# Side chain by side chain: a nanobody against a PadR regulator

The starting design was a 118-residue nanobody with no settled position on its target: the model could not place it with confidence. That target was a DNA-binding transcriptional regulator of the PadR family, from Bacillales.

Target sequence: MDKEMMKGNIDLILLSLVADRDLYGYEMTKKLKSLSDEAYNMSEGTLYPALKRMERKGWVTSYWSAPEGERRKKYYAITEEGGSELERKRKDWASLHDLLDKAGRAYDT

Starting nanobody: EVQLVESGGGLVQPGRSLTLSCAASGFTIDDYDMGWYRQAPGKQRELVAAIDFTSTYYADSVKGRFTISRDNAKNSIYLQMNSLRPEDTALYYCAADRGDDTDSPAYWGQGTQVTVSS

Computed backbone of the complex, before any changes:
Amino acid sequence: MDKEMMKGNIDLILLSLVADRDLYGYEMTKKLKSLSDEAYNMSEGTLYPALKRMERKGWVTSYWSAPEGERRKKYYAITEEGGSELERKRKDWASLHDLLDKAGRAYDT
Amino acid sequence: EVQLVESGGGLVQPGRSLTLSCAASGFTIDDYDMGWYRQAPGKQRELVAAIDFTSTYYADSVKGRFTISRDNAKNSIYLQMNSLRPEDTALYYCAADRGDDTDSPAYWGQGTQVTVSS
């Protein structure tokens, strides 16, 4: 997995995860690993700075929760502004994919 | 060099108040979950309060009595401790954590003693 390509899309990836439901950090890394068939293992050194950046931008908020009998964890929730940013990023990604697909068709014909 | 320096500890009577301060140098607190921990003799160190950009956490034992705050311009955090009790007696540490509150903090201060006694 190319590190620079993944770095450029960290925010899209993480916003996509928390848009589905509120998650804490370890949960996010587990879910990414599962969704990528064990191919992507985001490190703590990548994950937590990205969450802080997104919180400063107002795209996520955080809260502490301690389910019954469990240790307290810091959950992240997408905001309305974060939802809007997610839609913009998804549209940009779809446009890039379409461009690359069209560029490749020169050899299909 | 990274440093966290606590101040404001002391000996106080039950029911009184103290304000602890923690000044950070060598890094900016903006990127960290800042927190206050305490360790009483013979006990494990426990998280008392934490603050990130907009959210706060308090241990149940101090909720309603303690208030954490941050001043990014002074690169500092504070702990206002009201209605102090003998069981609040501990060495209080300032800490900077990169992630969830259950992870080990990246930086620790040396601690400031708070003693609540008649």
């Amino acid at each position: 997995m190319d590190k620079e390509m993944m770095k450029g899309n960290i925010d899209l990836i993480l916003l996509s995860l928390v848009a589905d439901r509120d998650l804490y950090g370890y949960e996010m890394t587990k879910k990414l690993k599962s969704l990528s068939d064990e191919a992507y293992n985001m490190s703590e050194g990548t994950l937590y700075p990205a969450l802080k950046r997104m919180e400063r931008k107002g795209w996520v908020t955080s809260y502490w929760s301690a389910p019954e009998g469990e240790r307290r964890k810091k959950y992240y929730a997408i905001t309305e502004e974060g939802g809007s940013e997610l839609e913009r990023k998804r549209k940009d990604w779809a446009s890039l994919h379409d461009l690359l697909d069209k560029a490749g068709r020169a050899y299909d014909t | 060099e990274v440093q966290l320096v606590e101040s404001g500890g002391g000996l106080v009577q039950p029911g009184r108040s103290l304000t602890l301060s923690c000044a950070a140098s060598g890094f900016t607190i903006d990127d960290y979950d800042m927190g206050w921990y305490r360790q009483a003799p013979g006990k494990q160190r426990e998280l008392v309060a934490a603050i990130d950009f907009t959210s706060t956490y308090y241990a149940d034992s101090v909720k309603g009595r303690f208030t954490i705050s941050r001043d990014n311009a002074k690169n500092s955090i504070y702990l206002q401790m009201n209605s102090l009790r003998p069981e609040d007696t501990a060495l209080y540490y300032c800490a900077a954590d990169r992630g969830d509150d259950t992870d080990s903090p990246a930086y620790w201060g040396q601690g400031t003693q708070v003693t609540v006694s008649s």

All structures and outcomes here were computed, so they are plausible predictions that no experiment has checked. Residues are numbered sequentially along each chain, without an antibody numbering scheme, and CDR1, CDR2 and CDR3 are the nanobody's three binding loops. Each variant was compared with the baseline, meaning the best design up to that point.

## 1. T102P

Replacing the binder's Thr102, in CDR3, with proline was predicted to be damaging. Proline removes a hydroxyl and restricts the backbone, but neither design had a reliable pose, so no contact could account for the result.

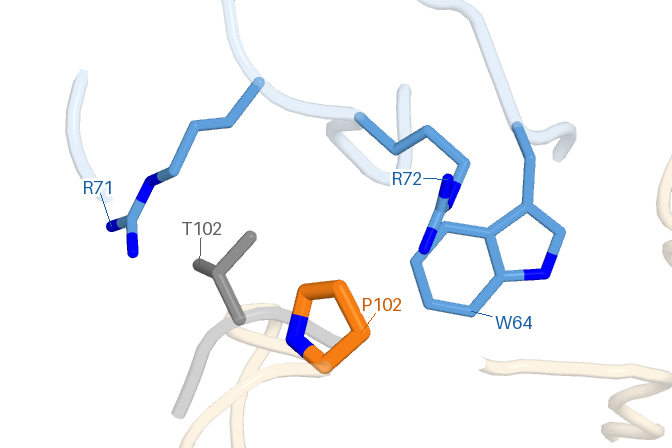
T102P with the old side chain in gray, the new one in orange, and target residues Trp64, Arg71 and Arg72 in blue. In every panel, a dashed line is a polar contact in that particular model; some don't hold up in repeat predictions, and the text doesn't count them.

## 2. Y57M

In CDR2, methionine in place of Tyr57 was predicted to be tolerated. Trading an aromatic ring for a flexible, nonpolar chain left the nanobody's placement uncertain, and the starting design remained the baseline.

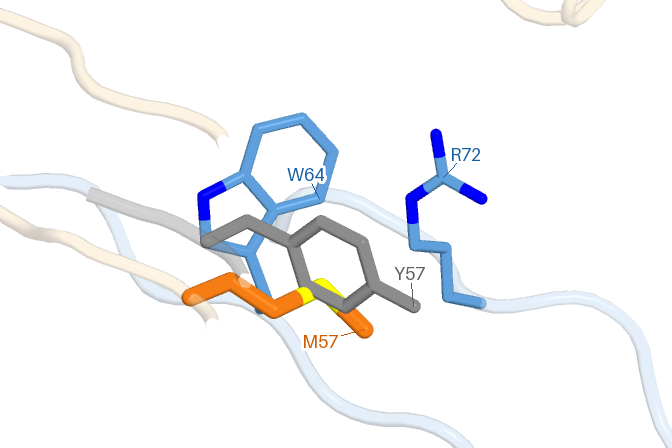
Y57M beside the target's Trp64 and Arg72.

## 3. T102E

Glutamate at binder position 102 came out as damaging in the prediction. It added negative charge to a CDR3 already rich in aspartate, though without a dependable pose the cause stayed open.

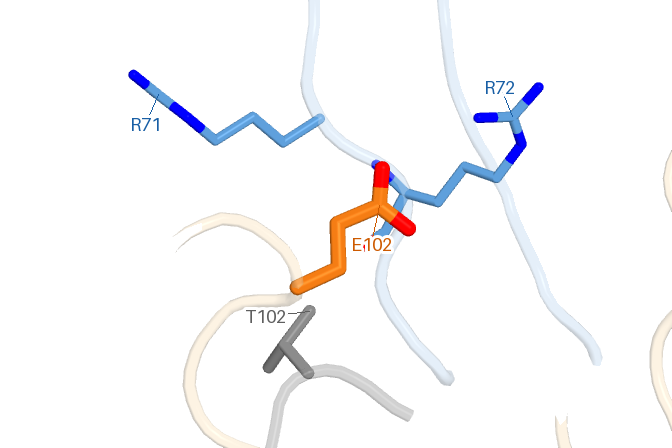
T102E with Arg71 and Arg72 of the target.

## 4. R98G

This variant changed Arg98 in CDR3 to glycine, and the predicted effect was damaging. The loop lost a positive charge and probably became more flexible. The binder still had no settled position, so neither change could be tied to the interface.

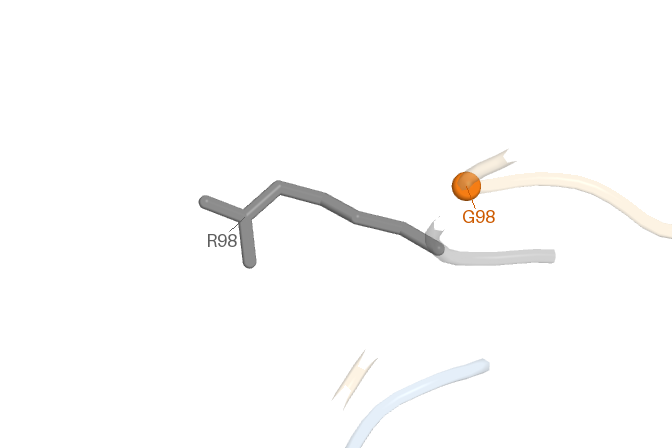
R98G, with no target residue near enough to be drawn.

## 5. D30Y

Swapping Asp30 in CDR1 for tyrosine was predicted to be neutral. A small acid and a large aromatic residue fared about equally, with neither giving a trustworthy pose. The replacement was not kept.

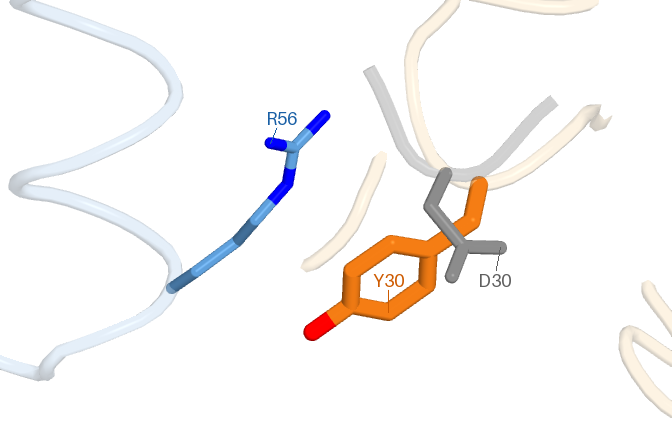
D30Y next to the target's Arg56.

## 6. F53E

The replacement of Phe53 in CDR2 with glutamate was predicted to be damaging. A charged group is harder to bury than a hydrophobic ring, which may have mattered, but there were no reliable contacts to support that reading.

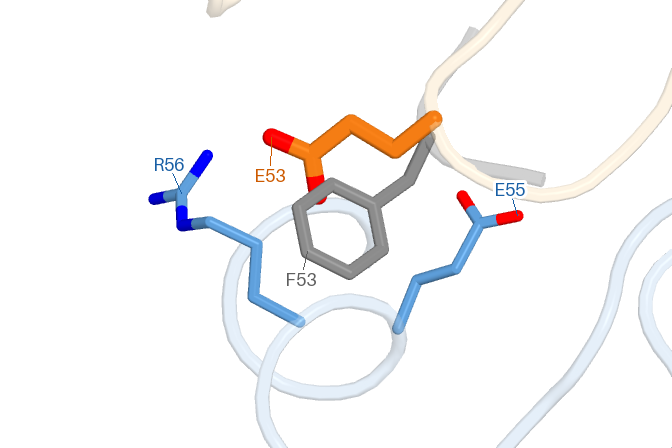
F53E with target residues Glu55 and Arg56.

## 7. G99A

Alanine in place of Gly99, in CDR3, was predicted to be damaging. Even one methyl group limits the turns a backbone can make, although the uncertain placement of both designs left this as a guess. The starting design was still the baseline.

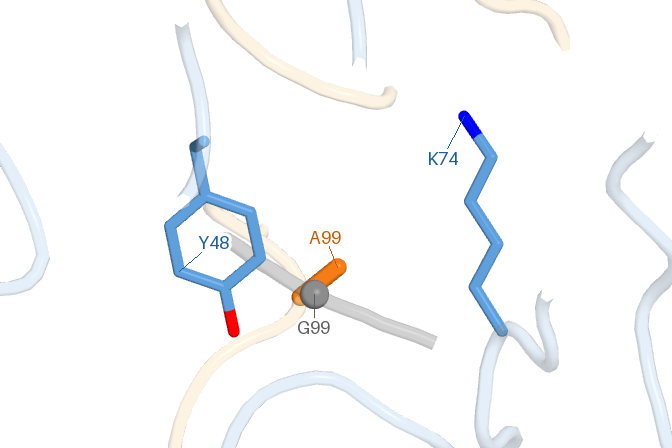
G99A, with the old binder laid onto the new pose, near the target's Tyr48 and Lys74.

## 8. D52S

Changing Asp52 in CDR2 to serine was predicted to be strongly advantageous. The nanobody now took up a well-defined pose, in which its Ser52 hydrogen-bonded to the target's Glu55 and Ser62 and rested against the target's Trp64.

An aspartate in that spot would probably have repelled Glu55. Serine is small and uncharged, and its hydroxyl can donate a hydrogen bond to that same acid. The D52S variant became the baseline.

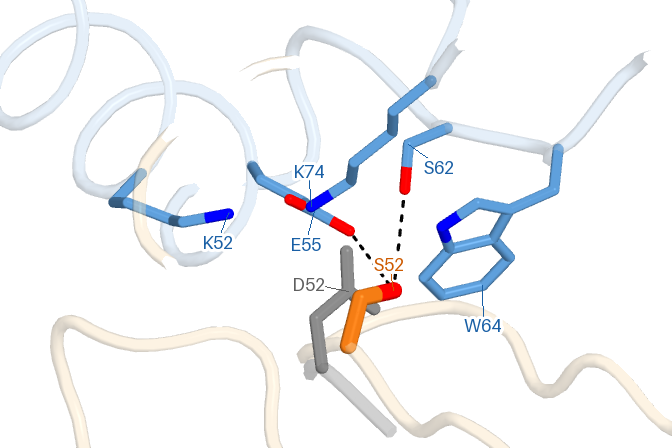
D52S among target residues Lys52, Glu55, Ser62, Trp64 and Lys74.

## 9. T102P

On the baseline carrying D52S, proline at CDR3 position 102 was predicted to be tolerated. Thr102 had hydrogen-bonded to the target's Arg72, whereas proline lay against both Arg72 and Trp64, apparently an even trade. The same replacement had hurt the starting design, a reminder that an effect depends on the rest of the binder. Threonine stayed.

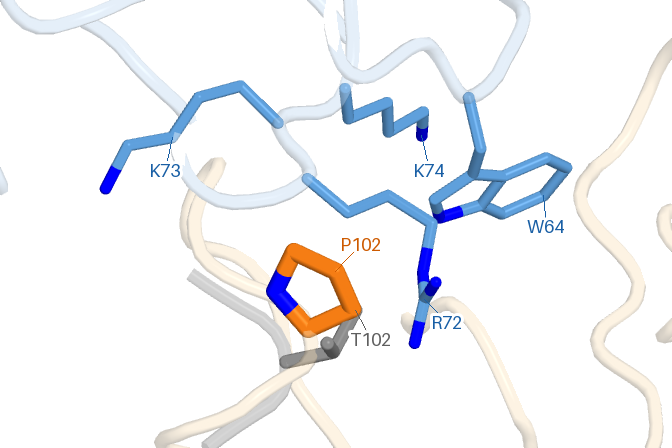
T102P with the target's Trp64, Arg72, Lys73 and Lys74.

## 10. F53I

Isoleucine in place of Phe53, in CDR2, was predicted to be advantageous. Both side chains packed against the target's Glu55 and Arg56, whose carbon stems offer nonpolar surface despite their charged tips. The more compact isoleucine may have fitted that surface better.

CDR3 also shifted. The binder's Asp101 gained hydrogen bonds to the target's Tyr48 and the backbone of Tyr26. Its neighbor Asp100 lost its hold on target residues Tyr24 through Tyr26 and approached the like-charged Glu44. These mixed changes did not single out a cause for the gain. F53I was carried forward.

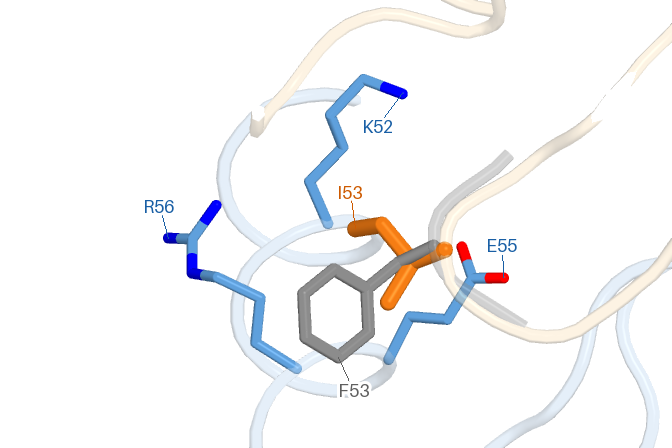
F53I beside Lys52, Glu55 and Arg56 of the target.

## 11. D97L

Turning Asp97 in CDR3 into leucine had an advantageous predicted effect. The aspartate had made no consistent contact with the target, and leucine only grazed the target's Trp64, so the benefit may have come indirectly, through the shape of the loop.

The binder's Asp100 moved away from the target's Glu44 and regained its packing with Tyr24 and its hydrogen bond to the Gly25 backbone. On the other side of the ledger, the binder's Asp101 gave up its bonds to Tyr26 and Tyr48, and its Asp33 came near the target's acidic Glu55. D97L joined the baseline.

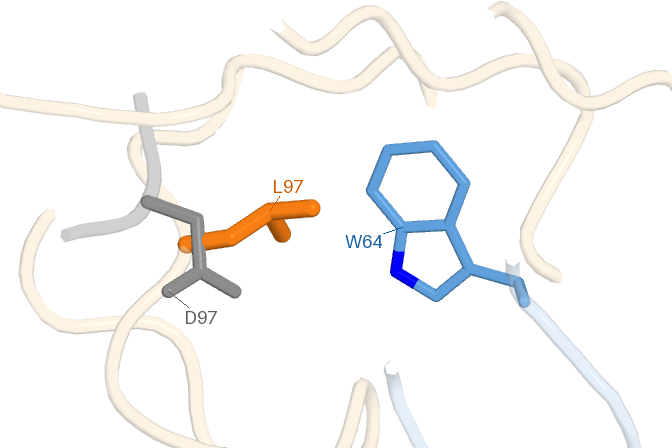
D97L and the target's Trp64.

## 12. S104N

Asparagine at CDR3 position 104 was predicted to be tolerated. Like the serine before it, it had no lasting contact with the target. Elsewhere, the binder's Leu47 and Asp103 stopped packing against the target's Arg72 and Arg71, respectively, at no evident cost. The baseline was unchanged.

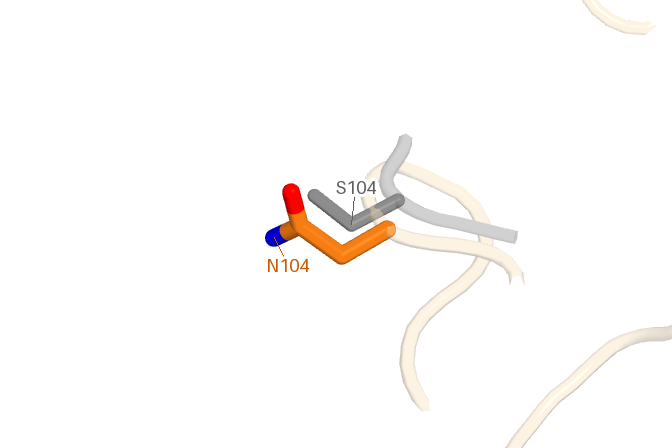
S104N, with no target residue close enough to appear.

## 13. S52W

Putting tryptophan in place of the binder's Ser52 was predicted to be severely damaging. Tryptophan still hydrogen-bonded to the target's Glu55, and it packed against that residue and Lys74, but the serine's contacts with Ser62 and Trp64 were gone.

The disruption spread along CDR2: Thr54 lost its packing against the target's Glu55, and the binder's Ser55 lost its bond to the backbone of the target's Ser62. The bulky ring probably kept the loop from seating closely. Serine was retained.

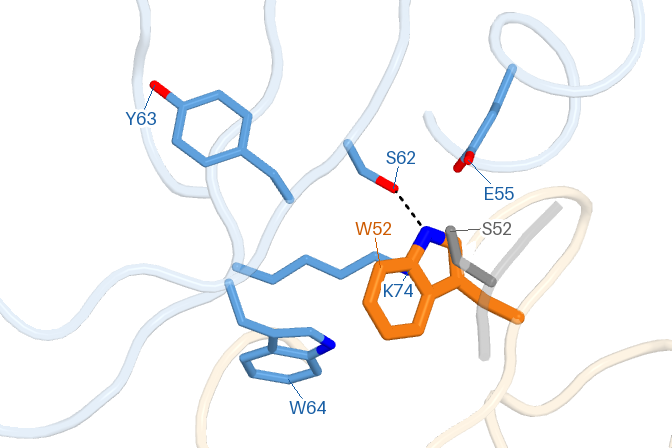
S52W among the target's Glu55, Ser62, Tyr63, Trp64 and Lys74.

## 14. D103M

Exchanging Asp103 in CDR3 for methionine was neutral in the prediction. Aspartate had packed against the target's Arg71 and formed a salt bridge with it, while methionine merely brushed it. The binder's Asp100 gained packing with the target's Lys73, and its Leu47 lost contact with Arg72. The salt bridge therefore seemed dispensable, but with nothing gained overall, aspartate stayed.

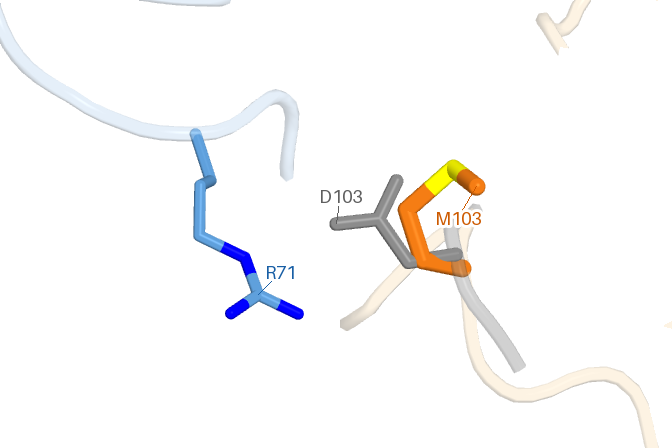
D103M next to Arg71 of the target.

## 15. D33W

In CDR1, replacing Asp33 with tryptophan was predicted to be highly damaging. The aspartate had formed salt bridges with the target's Lys52 and Lys74 and packed against Trp64 and Lys74. With tryptophan, the model could no longer place the binder reliably.

A compact acid shared by two lysines appeared well worth its closeness to the target's Glu55. Lost charge, added bulk or both could have upset the pose, and the variant was dropped.

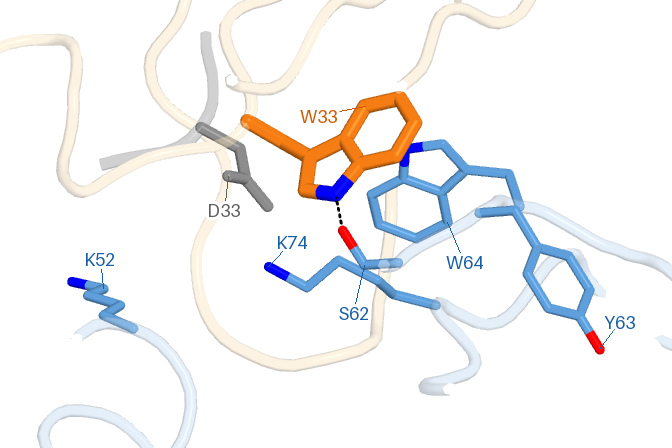
D33W with target residues Lys52, Ser62, Tyr63, Trp64 and Lys74.

## 16. S55G

Glycine in place of the binder's Ser55, in CDR2, was predicted to be advantageous. Serine had hydrogen-bonded to the backbone of the target's Ser62, whereas glycine made only glancing contact with Ser62 and Trp64. In CDR3, Asp101 lost a salt bridge to the target's Lys73, and Asp103 lost packing against Arg71.

Those losses did not explain an improvement. Glycine may have let CDR2 turn with less strain, and the binder's Asp33 no longer sat close to the target's Glu55, which may have eased repulsion. S55G was added to the baseline.

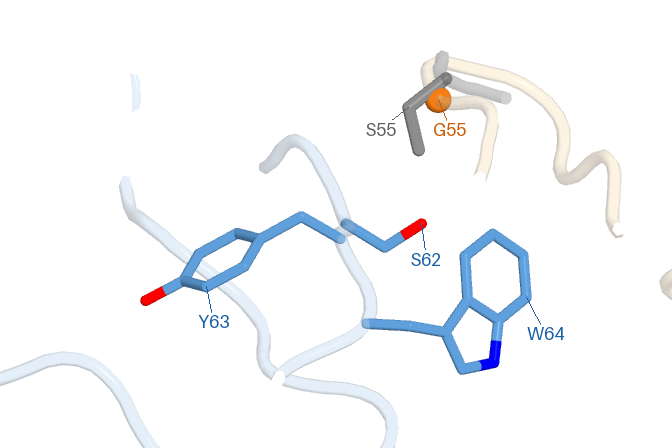
S55G beside the target's Ser62, Tyr63 and Trp64.

## 17. T54R

The variant with arginine at CDR2 position 54 was predicted to be very damaging. Thr54 had hydrogen-bonded to the target's Glu55 through both backbone and side chain, bonded to the backbone of Ser62, and packed against Glu55 and Thr61. Arginine managed only a bond to the Glu55 backbone, and the binder's Asp33 again drew near that acid.

Threonine holds its hydroxyl close to the main chain, a geometry that the long arginine probably could not reproduce. The baseline kept Thr54.

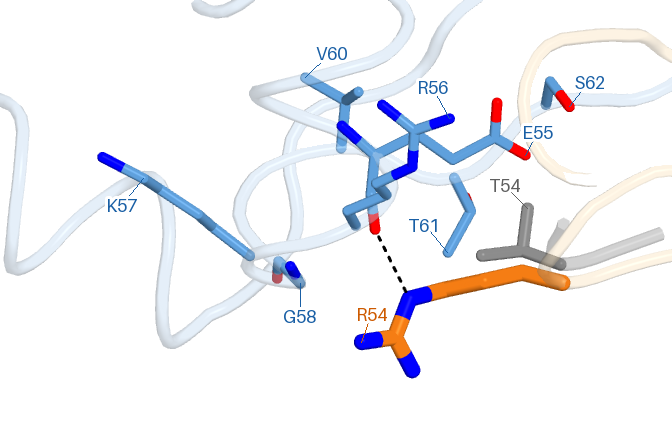
T54R with target residues including Glu55, Arg56, Thr61 and Ser62.

## 18. D100Y

For tyrosine in place of Asp100, in CDR3, the predicted effect was severely damaging. Aspartate had nestled against the target's Tyr24, Gly25 and Tyr48, hydrogen-bonding to Tyr48 and to the backbone of Gly25 and Tyr26. Its own backbone had paired with that of the target's Lys74.

Tyrosine instead bonded to the target's Glu44 and lay against Glu44 and Tyr48, while the binder's Asp33 lost packing with Lys74. Gly25 and Tyr26 sit at the start of a helix, where exposed backbone NH groups suit a small carboxylate, and a neutral ring was probably a poor substitute. Aspartate was kept.

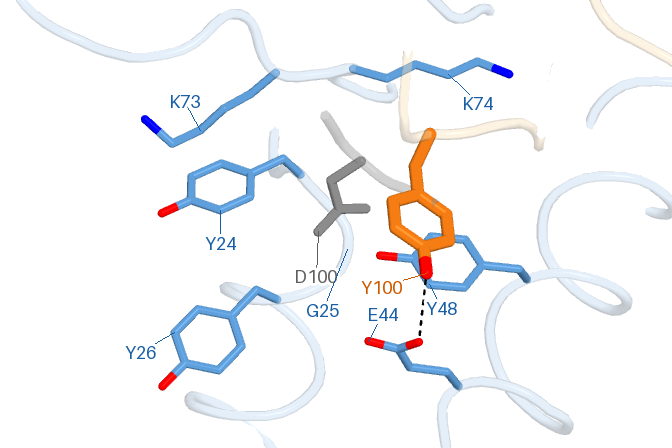
D100Y among the target's Tyr24, Gly25, Tyr26, Glu44, Tyr48, Lys73 and Lys74.

## 19. T102P

Proline at CDR3 position 102, made on the updated baseline, was predicted to be tolerated. Threonine had both bonded to and packed against the target's Arg72. Proline kept the packing and added Trp64 but lost the hydrogen bond, and the framework's Leu47 slipped off Arg72. Gains and losses seemed to cancel, so the baseline stood.

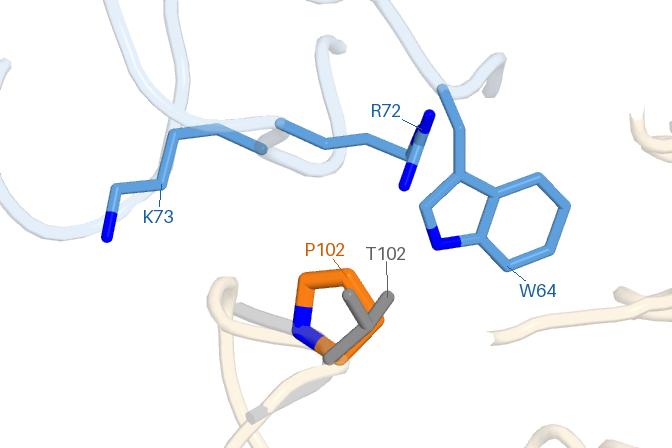
T102P near target residues Trp64, Arg72 and Lys73.

## The best design and what this target wants

The best design carried D52S+F53I+S55G+D97L. It was predicted to be far better than the start, and its interface was modelled with confidence.

Final nanobody: EVQLVESGGGLVQPGRSLTLSCAASGFTIDDYDMGWYRQAPGKQRELVAAISITGTYYADSVKGRFTISRDNAKNSIYLQMNSLRPEDTALYYCAALRGDDTDSPAYWGQGTQVTVSS

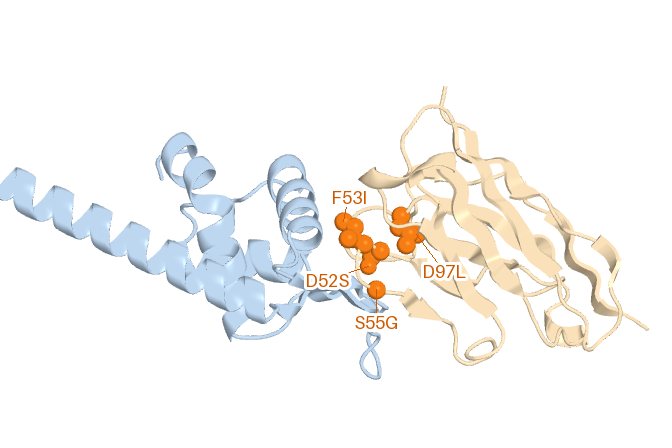
The whole final complex, with the target in pale blue, the binder in pale orange and the side chains that differ from the start as orange spheres.

The predictions favor a compact CDR2 lying against the target's Glu55, Ser62 and Trp64. In the binder, that means a small, neutral hydrogen-bonding residue at 52 (serine), a modest hydrophobic one at 53 (isoleucine), a short hydroxyl-bearing one at 54 (threonine) and glycine at 55.

They also favor two precisely placed acids on the binder. Asp33 bridges the target's Lys52 and Lys74, while Asp100 meets the target's Tyr48 and the backbone at Gly25 and Tyr26. At binder position 97, where an acid had no steady partner on the target, leucine is preferred.

Toward the edges, the binder's Asp30 and Asp31 engage the target's Arg56, and its Leu47, Tyr57, Thr102 and Asp103 meet Arg71 or Arg72. Part of this rim looks forgiving: once the pose was established, proline at 102 and methionine at 103 made little difference, as did asparagine at nearby 104.

What the predictions discourage is an acid at binder position 52 or 53, close to the target's Glu55, a bulky side chain at 52 or 54, and a large aromatic ring in place of either Asp33 or Asp100.